Researcher: The target is a DUF6881 domain-containing protein from Pseudomonadota: MEYIDVEWLHQDSNEPVRLVSELDHRRYEIRKLEFFSGGKVGFASQDRNSPGTELGNAEVPSLTEINESLEFNGISISSQTFEILWAAHAVPAA

The starting binder is a nanobody, numbered sequentially along its chain: QVKLEESGGGSVQAGGSLRLSCAASGHTDSVYYMGWFRQVPGKEREGVARINTTGSTTWYADSVRDRFTISQDNAKNTVYLQMNSLKLEDTAIYYCTLSKGPPGFLSPGNDVWGQGTQVTVSS

A model of the two together, with the target as the first chain:
């Protein structure tokens, strides 16, 4: 598993400003968090997701390719860091 | 709102060439890349080539590197895939796509896909 944390620099309040993803060995997302400028956080997994957030359906490029764009600033994170973020933001449907 | 139309597919003998085109229409203001995926029935869709909106950065799958070339027109609304030295394993349905961000990264509702165009390579 690989874990990435990607900042997305833009001025569109309808798009996330930070995306945090768990990638399988083929670099497909299996869990994801989307952070919006207004403080809203979306989540998605294979079993459940908040409204408006879904797992991607294609191989995610390397961080090297993602970071070639000035709009994106991504890093690798640990599984422990991801699990802390996931536990804090991926709540059961209320 | 955004619509993609692919063309240029067809049948060709191995070693031949084809050129695919994909034209975008509608609201394309926030396009990060346009590109091509392909799918053989019963297999997962795989990335083939992509080009960012500036046209300065391209990516190719290893299986097509040095045989395929992606390019775009001056208006950045149409991308082309020049496919040379075609092999039997290049037979697939080819899909054009565009998105506001890297493939597989944003929610799928941000991705636009064409209907696909068949490429068949025979010996």
């Amino acid at each position: 598993m690989e874990y990435i944390d990607v900042e997305w620099l833009h001025q569109d309040s309808n798009e996330p400003v930070r995306l945090v993803s768990e990638l399988d060995h083929r670099r497909y997302e299996i869990r994801k968090l989307e952070f919006f400028s207004g403080g809203k956080v979306g989540f998605a997994s294979q079993d459940r997701n908040s409204p408006g957030t879904e797992l991607g359906n294609a191989e995610v490029p390397s961080l090297t390719e993602i970071n070639e764009s000035l709009e994106f600033n991504g890093i690798s994170i640990s599984s422990q860091t991801f699990e802390i973020l996931w536990a804090a933001h991926a709540v059961p449907a209320a | 709102q955004v619509k993609l139309e692919e063309s240029g597919g067809g049948s060709v003998q191995a070693g031949g060439s084809l050129r695919l085109s994909c034209a975008a229409s509608g609201h394309t203001d926030s396009v990060y890349y346009m590109g091509w995926f392909r799918q053989v029935p019963g297999k997962e869709r795989e990335g083939v080539a992509r080009i960012n909106t500036t046209g300065s950065t391209t990516w190719y799958a290893d299986s097509v590197r040095d045989r395929f070339t992606i390019s775009q027109d001056n208006a950045k609304n149409t991308v082309y895939l020049q496919m040379n030295s075609l092999k039997l394993e290049d037979t697939a349905i080819y899909y054009c796509t565009l998105s506001k961000g890297p493939p597989g990264f944003l929610s799928p509702g941000n991705d636009v896909w064409g209907q696909g165009t068949q490429v068949t390579v025979s010996s």

Modeller: All structures and binding outcomes here are computed predictions, not measurements.

Researcher: How would binding shift if the binder took on Y32V, G109T and N110E?

Modeller: It is predicted to weaken sharply. The binder's Tyr32, in CDR1, rests against target Ser69 and Phe72, which valine may be too short to reach. In CDR3, the other swaps put bulk near target Glu54 and a negative charge near target Glu15. No reliable bound structure emerges, so these explanations are inferences.

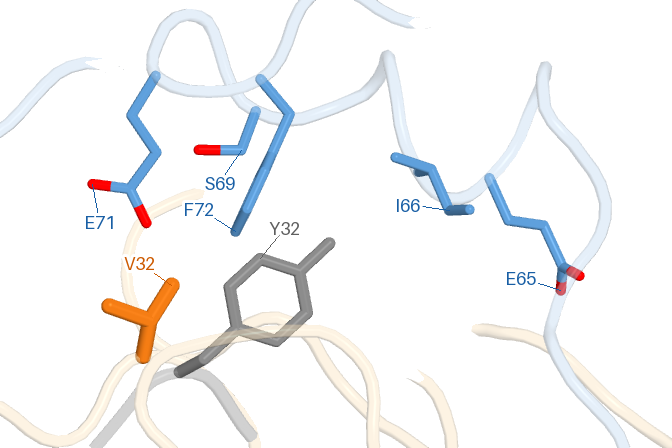
Y32V is shown near target Ser69 and Phe72, with the old side chain gray, the new one orange and target residues blue. Each close-up shows one of several predicted models, with close polar atoms joined by dashes; some don't hold up in repeat predictions, and the text doesn't count them.

Researcher: Would a variant with R50K, G104Y, F105D and N110K bind less well than the starting design?

Modeller: Yes, far less well in the prediction, with no convincing placement. The binder's Phe105, in CDR3, sits in a hydrophobic pocket of target Ile4, Val6, Leu19 and Phe72, where aspartate would be costly to bury. The salt bridge from CDR2's Arg50 to target Glu65 may also suffer, but no swap can be singled out.

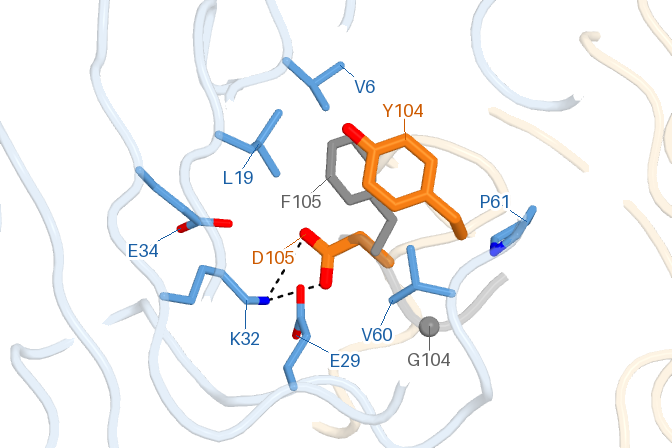
F105D and G104Y are shown with target Val6, Leu19, Glu29 and Val60.

Researcher: Do T57V, F105Y and L106R together gain affinity?

Modeller: No, predicted affinity falls steeply, and the binding mode becomes uncertain. The binder's Thr57 only grazes target Glu68, but its Leu106 lies against target Trp8 and Leu19. A charge there and a hydroxyl at binder position 105 probably suit this greasy surface poorly.

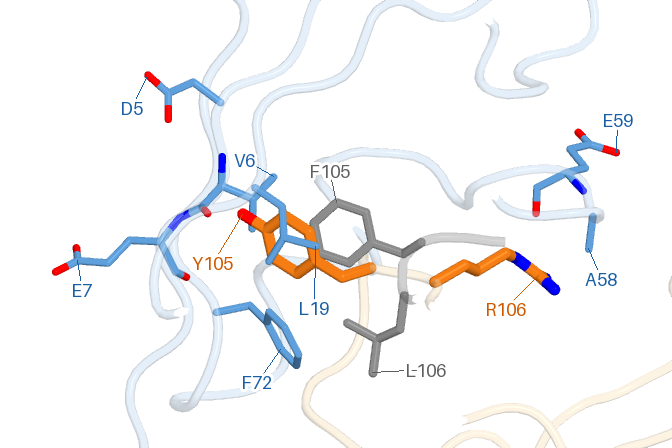
F105Y and L106R are laid onto the earlier design's pose, near target Val6, Leu19 and Phe72.

Researcher: With K100V, F105W and P108H, does the binder hold on any differently?

Modeller: Yes, it is expected to lose much of its hold. Valine cannot keep the salt bridge from binder Lys100 to target Glu15, tryptophan may overfill the pocket, and histidine may spoil the fit of binder Pro108 along target Glu54 to Asn57. There is no dependable structure to distinguish these possibilities.

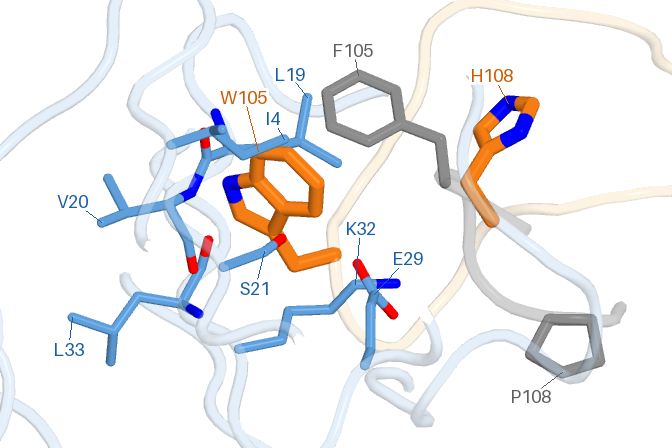
F105W and P108H are overlaid on the earlier design's pose, with target Ile4, Leu19 and Lys32.

Researcher: What would K100Q, S107P and G109D do to binding?

Modeller: They are predicted to weaken it greatly, leaving no credible complex. The binder's Ser107 hydrogen-bonds to target Glu34 and the backbone of Glu54, and proline cannot donate such bonds. The other swaps make CDR3 more negative beside an acidic surface, which may add repulsion.

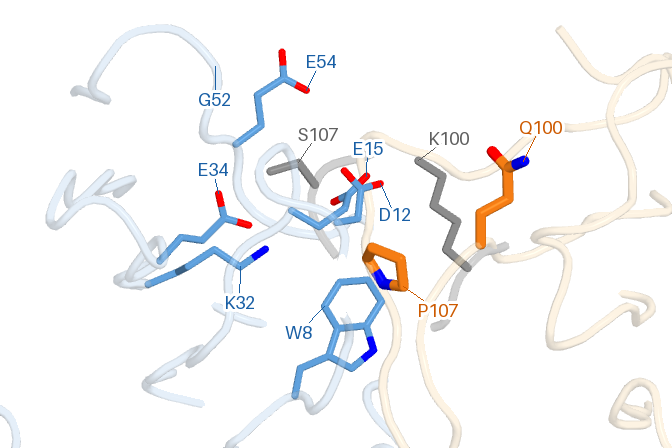
S107P and K100Q are placed on the earlier design's pose, with target Glu15, Glu34 and Glu54.

Researcher: Would F105L, N110S and D111Y bind less well than the starting design?

Modeller: No, this variant is predicted to bind better, and it becomes the working design. The binder's Leu105 gives up target Ile4 and Phe72 but keeps Val6, Leu19 and the backbone hydrogen bond to Lys32. Binder residues 110 and 111 still only brush the target.

Elsewhere, binder Arg50 gains a hydrogen bond to the backbone of target Glu59, while binder Tyr32 loses its packing and binder Glu44 its salt bridge. The interface seems to resettle, though credit belongs to the swaps as a group.

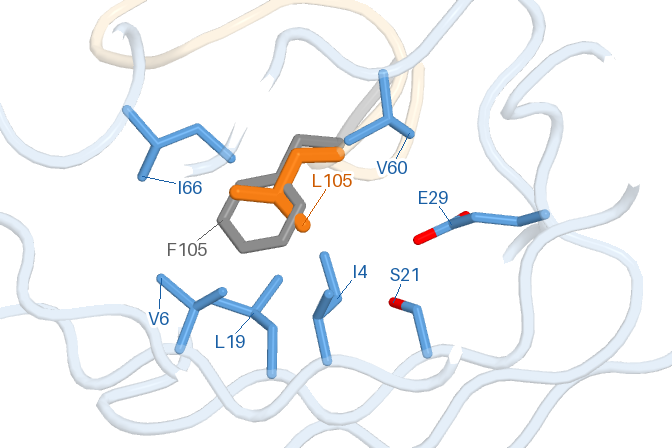
F105L is shown among target Ile4, Val6, Leu19 and Val60.

Researcher: Is G109S a gain-of-affinity swap?

Modeller: Yes, predicted affinity improves, and it joins the working design. The binder's Gly109 already makes a backbone hydrogen bond to target Glu54. Serine keeps that and adds a bond from its side chain, so a small hydroxyl appears well matched to this acidic residue.

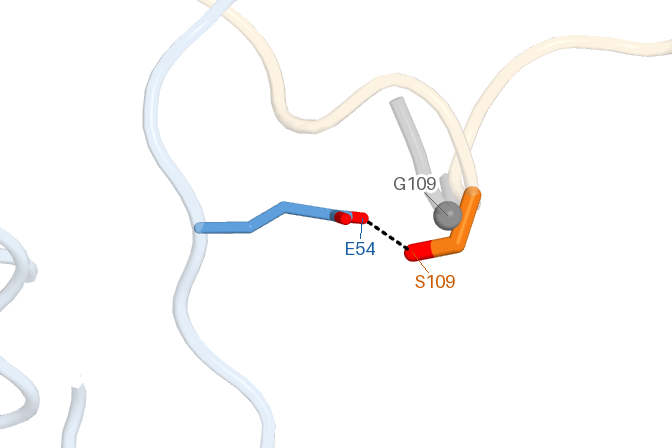
G109S is shown beside target Glu54.

Researcher: If we swap in Y111L, does the binder's hold change?

Modeller: Yes, the modelled hold loosens. The binder's Tyr111 lightly touches target Asn57, whereas leucine makes no lasting contact. That seems too little to explain the result, but binder Tyr33 also loses contacts with target Pro61 and Glu65, suggesting an indirect effect on the loops.

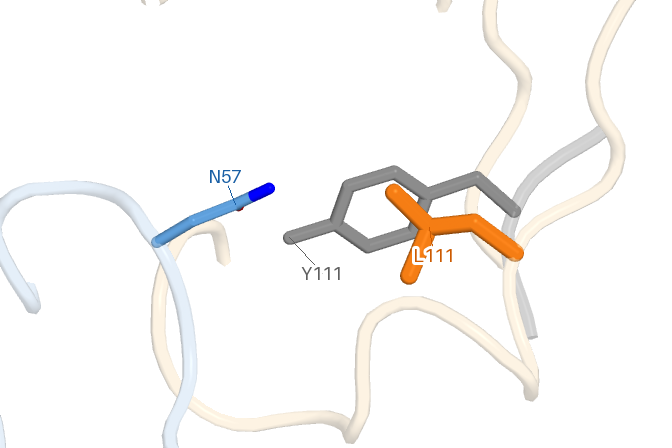
Y111L is shown beside target Asn57.

Researcher: How would binding respond to R50L, G104F, L105R and S109A?

Modeller: It is expected to weaken drastically, and the variant cannot be placed with confidence. Arginine at binder position 105 brings charge to target Val6, Leu19 and Val60, while phenylalanine may crowd the neighbouring turn. The side-chain hydrogen bonds of binder Arg50 and Ser109 are removed too, so several causes are plausible.

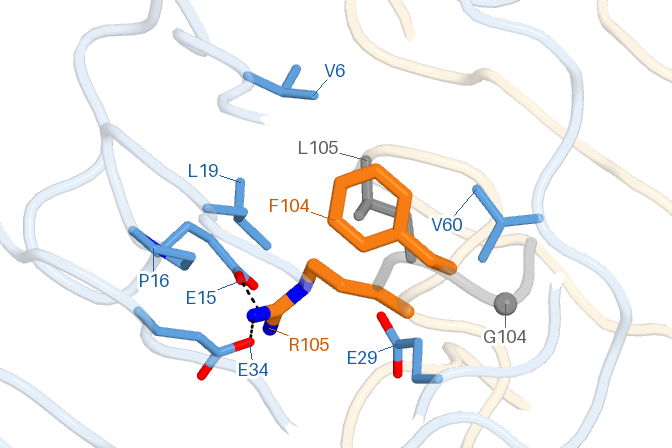
L105R and G104F are shown with target Val6, Leu19, Glu29 and Val60.

Researcher: Would Y33H bind less well than the working design?

Modeller: Yes, much less well, by prediction. The binder's Tyr33, in CDR1, lies against target Pro61 and Glu65 and hydrogen-bonds to the latter. Histidine keeps none of this, perhaps because it is shorter and more polar. Binder Arg50 also slips off target Pro61, and binder Leu105 off target Leu19.

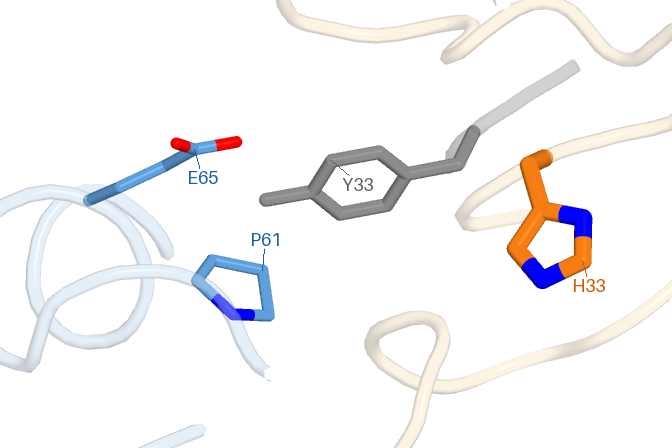
Y33H is shown with target Pro61 and Glu65.

Researcher: Does L105F, restoring the original residue, raise affinity?

Modeller: No, computed affinity drops a long way. Phenylalanine keeps leucine's contacts with target Val6, Leu19, Val60 and Lys32, so local contacts don't explain it. Binder Tyr33 and Pro108 lose packing against target Glu65 and Asn57 respectively, hinting that the larger ring alters how the binder sits. In this background, leucine is clearly favored.

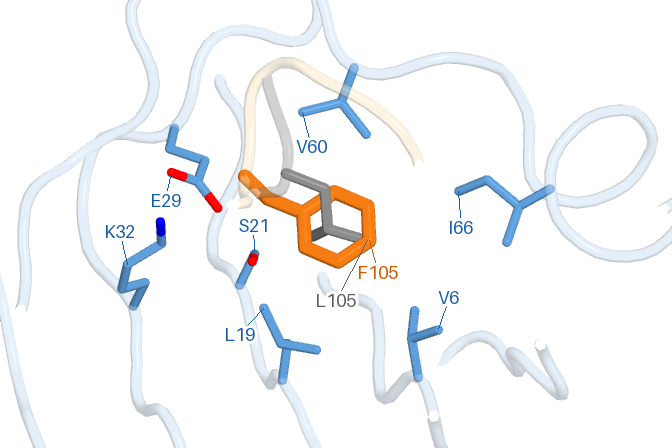
L105F is shown among target Val6, Leu19, Lys32 and Val60.

Researcher: Does the binder hold on any differently with Y33F?

Modeller: Yes, it is predicted to lose hold, though less than with histidine. Removing the hydroxyl costs the hydrogen bond to target Glu65, and the ring also leaves target Pro61. The hydroxyl may therefore anchor the ring. A regained salt bridge from binder Lys100 to target Glu15 evidently doesn't compensate.

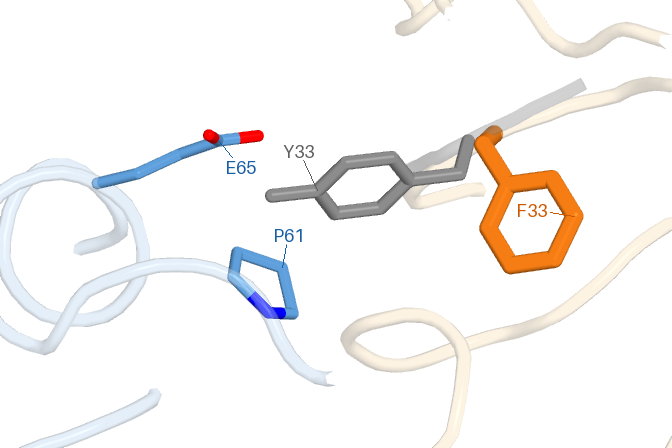
Y33F is shown with target Pro61 and Glu65.

Researcher: How would binding shift with R50Y, N52L, L106F and S107V?

Modeller: It weakens greatly in the prediction. Binder positions 50, 52 and 107 lose their hydrogen bonds to target Glu59, Glu65, Glu34 and Glu54. New packing appears, with binder Leu52 on target Glu68 and binder Phe106 on target Phe72, but it seems a poor trade for the polar network.

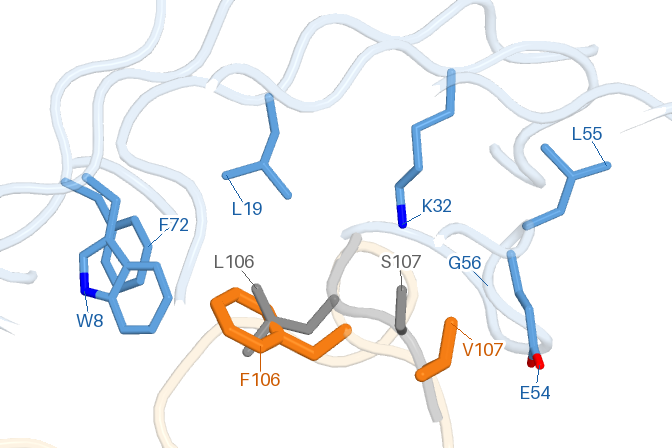
S107V and L106F are shown with target Trp8, Glu54 and Phe72.

Researcher: Would D29F, V31T, G55L and K100R bind less well than the working design?

Modeller: No, predicted binding is better, and all four swaps are carried forward. In CDR2, Leu55 reaches target Glu65 and Glu68, where glycine had no steady contact. Binder Arg100 forms a salt bridge with target Glu71, which lysine only skimmed. Binder Phe29 stays off the target, and Thr31 loses valine's contact with target Ser69. Leu55 and Arg100 look the likeliest contributors, but neither is tested alone.

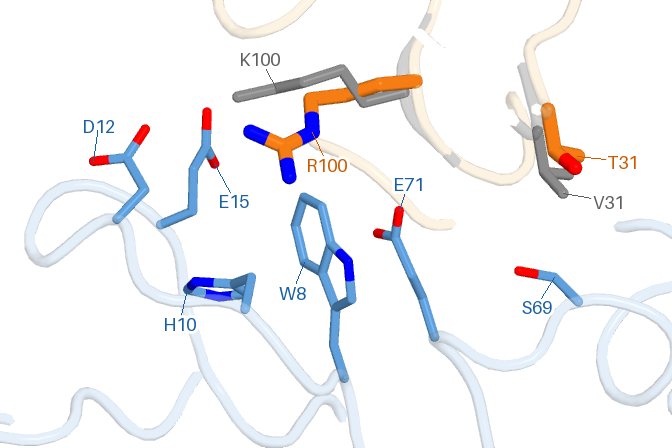
K100R and V31T are shown with target Trp8, Ser69 and Glu71.

Researcher: Is W59Y a gain-of-affinity swap?

Modeller: No, it reduces predicted affinity. At this CDR2 position, both rings touch and hydrogen-bond to target Glu59, so the direct contacts give no reason. Binder Tyr33 does lose its grip on target Pro61 and Glu65, which may outweigh a new salt bridge from binder Arg50 to that glutamate.

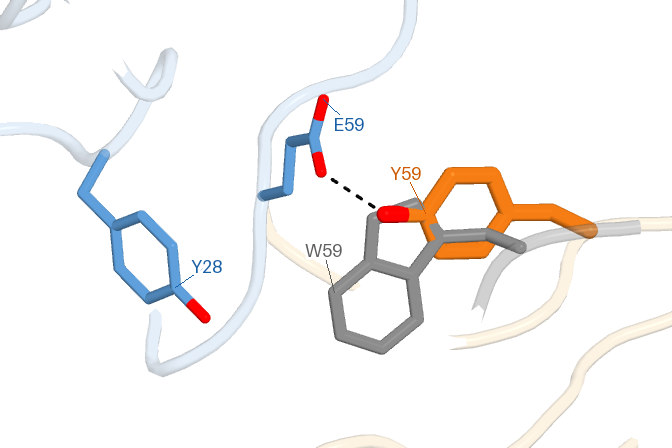
W59Y is shown with target Tyr28 and Glu59.

Researcher: If we swap in Y33H, G104P and L106F, is the hold any different?

Modeller: Yes, it is expected to be far weaker, with no trustworthy bound arrangement. Y33H was already costly alone in an earlier working design. Proline may also distort the turn at binder Gly104, while the effect of phenylalanine beside target Trp8 cannot be separated out.

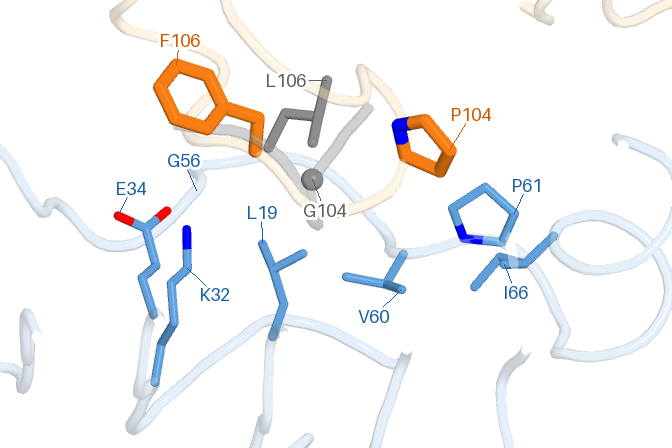
L106F and G104P are shown with target Leu19, Gly56 and Val60.

Researcher: How would Y33F shift binding now that the working design carries Leu55 and Arg100?

Modeller: It is again predicted to weaken. Phenylalanine loses tyrosine's contacts with target Pro61 and Glu65, and this time the rest of the interface keeps its contacts. That strengthens the inference that the hydroxyl itself matters.

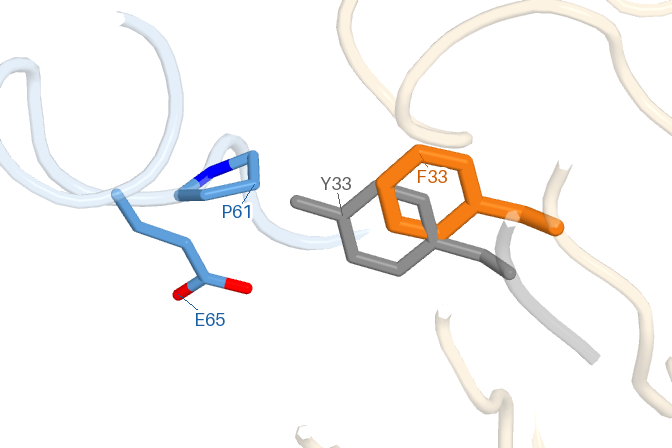
Y33F is shown beside target Pro61 and Glu65.

Researcher: Would N52D, P102E and G104S bind less well than the working design?

Modeller: Yes, far less well as modelled. Binder Ser104 gains packing against target Ala58 and Val60, but binder Glu102 loses proline's contact with target Ile66 and puts a charge beside Pro61 and Phe72. Binder Asp52 no longer touches target Glu65, possibly through repulsion, and binder Tyr33 disengages as well.

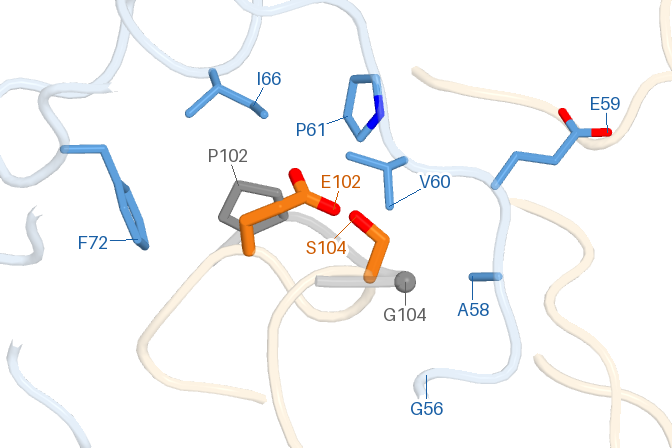
G104S and P102E are shown with target Ala58, Val60, Pro61, Ile66 and Phe72.

Researcher: Which design comes out best overall?

Modeller: The working design with D29F, V31T, G55L, K100R, F105L, G109S, N110S and D111Y. It is predicted to bind far better than the start, with a confidently modelled interface. Its sequence is: QVKLEESGGGSVQAGGSLRLSCAASGHTFSTYYMGWFRQVPGKEREGVARINTTLSTTWYADSVRDRFTISQDNAKNTVYLQMNSLKLEDTAIYYCTLSRGPPGLLSPSSYVWGQGTQVTVSS

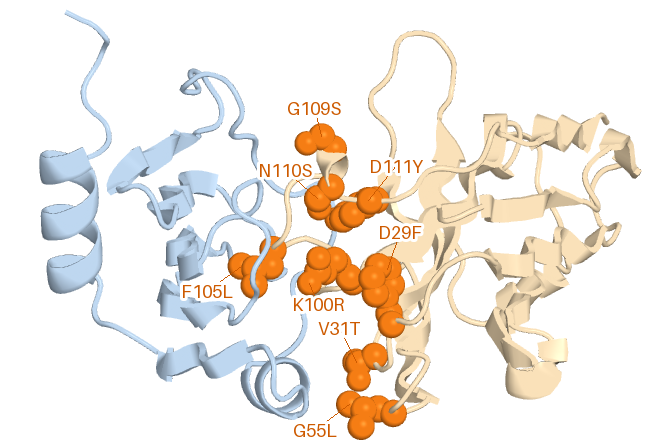
The whole final complex is shown with the target pale blue, the binder pale orange and side chains that differ from the start as orange spheres.

Researcher: What does this target want from a binder?

Modeller: The predictions favor a CDR3 with moderately sized hydrophobic side chains: Pro102 against target Pro61, Ile66 and Phe72, Leu105 against target Val6, Leu19 and Val60, and Leu106 against target Trp8.

Around that core, they favor partners for the target's glutamates. The binder's Ser107 and Ser109 offer small hydroxyls to target Glu34 and Glu54, its Tyr33 and Thr57 bond to target Glu65, its Arg50 and Trp59 engage target Glu59, and its Arg100 pairs with target Glu71. Binder Phe37, Leu55 and Pro108 add packing. Single swaps give the firmest support to the binder's Tyr33, Trp59, Leu105, Ser109 and Tyr111, even though Tyr111 hardly meets the target.

The predictions disfavor removing the binder's Tyr33 hydroxyl or returning an aromatic ring to position 105. Less certainly, since these swaps come in groups, they also disfavor charges in the hydrophobic core, added acids near the target's glutamates, replacing binder Gly104, and trading hydrogen-bond donors for greasy side chains.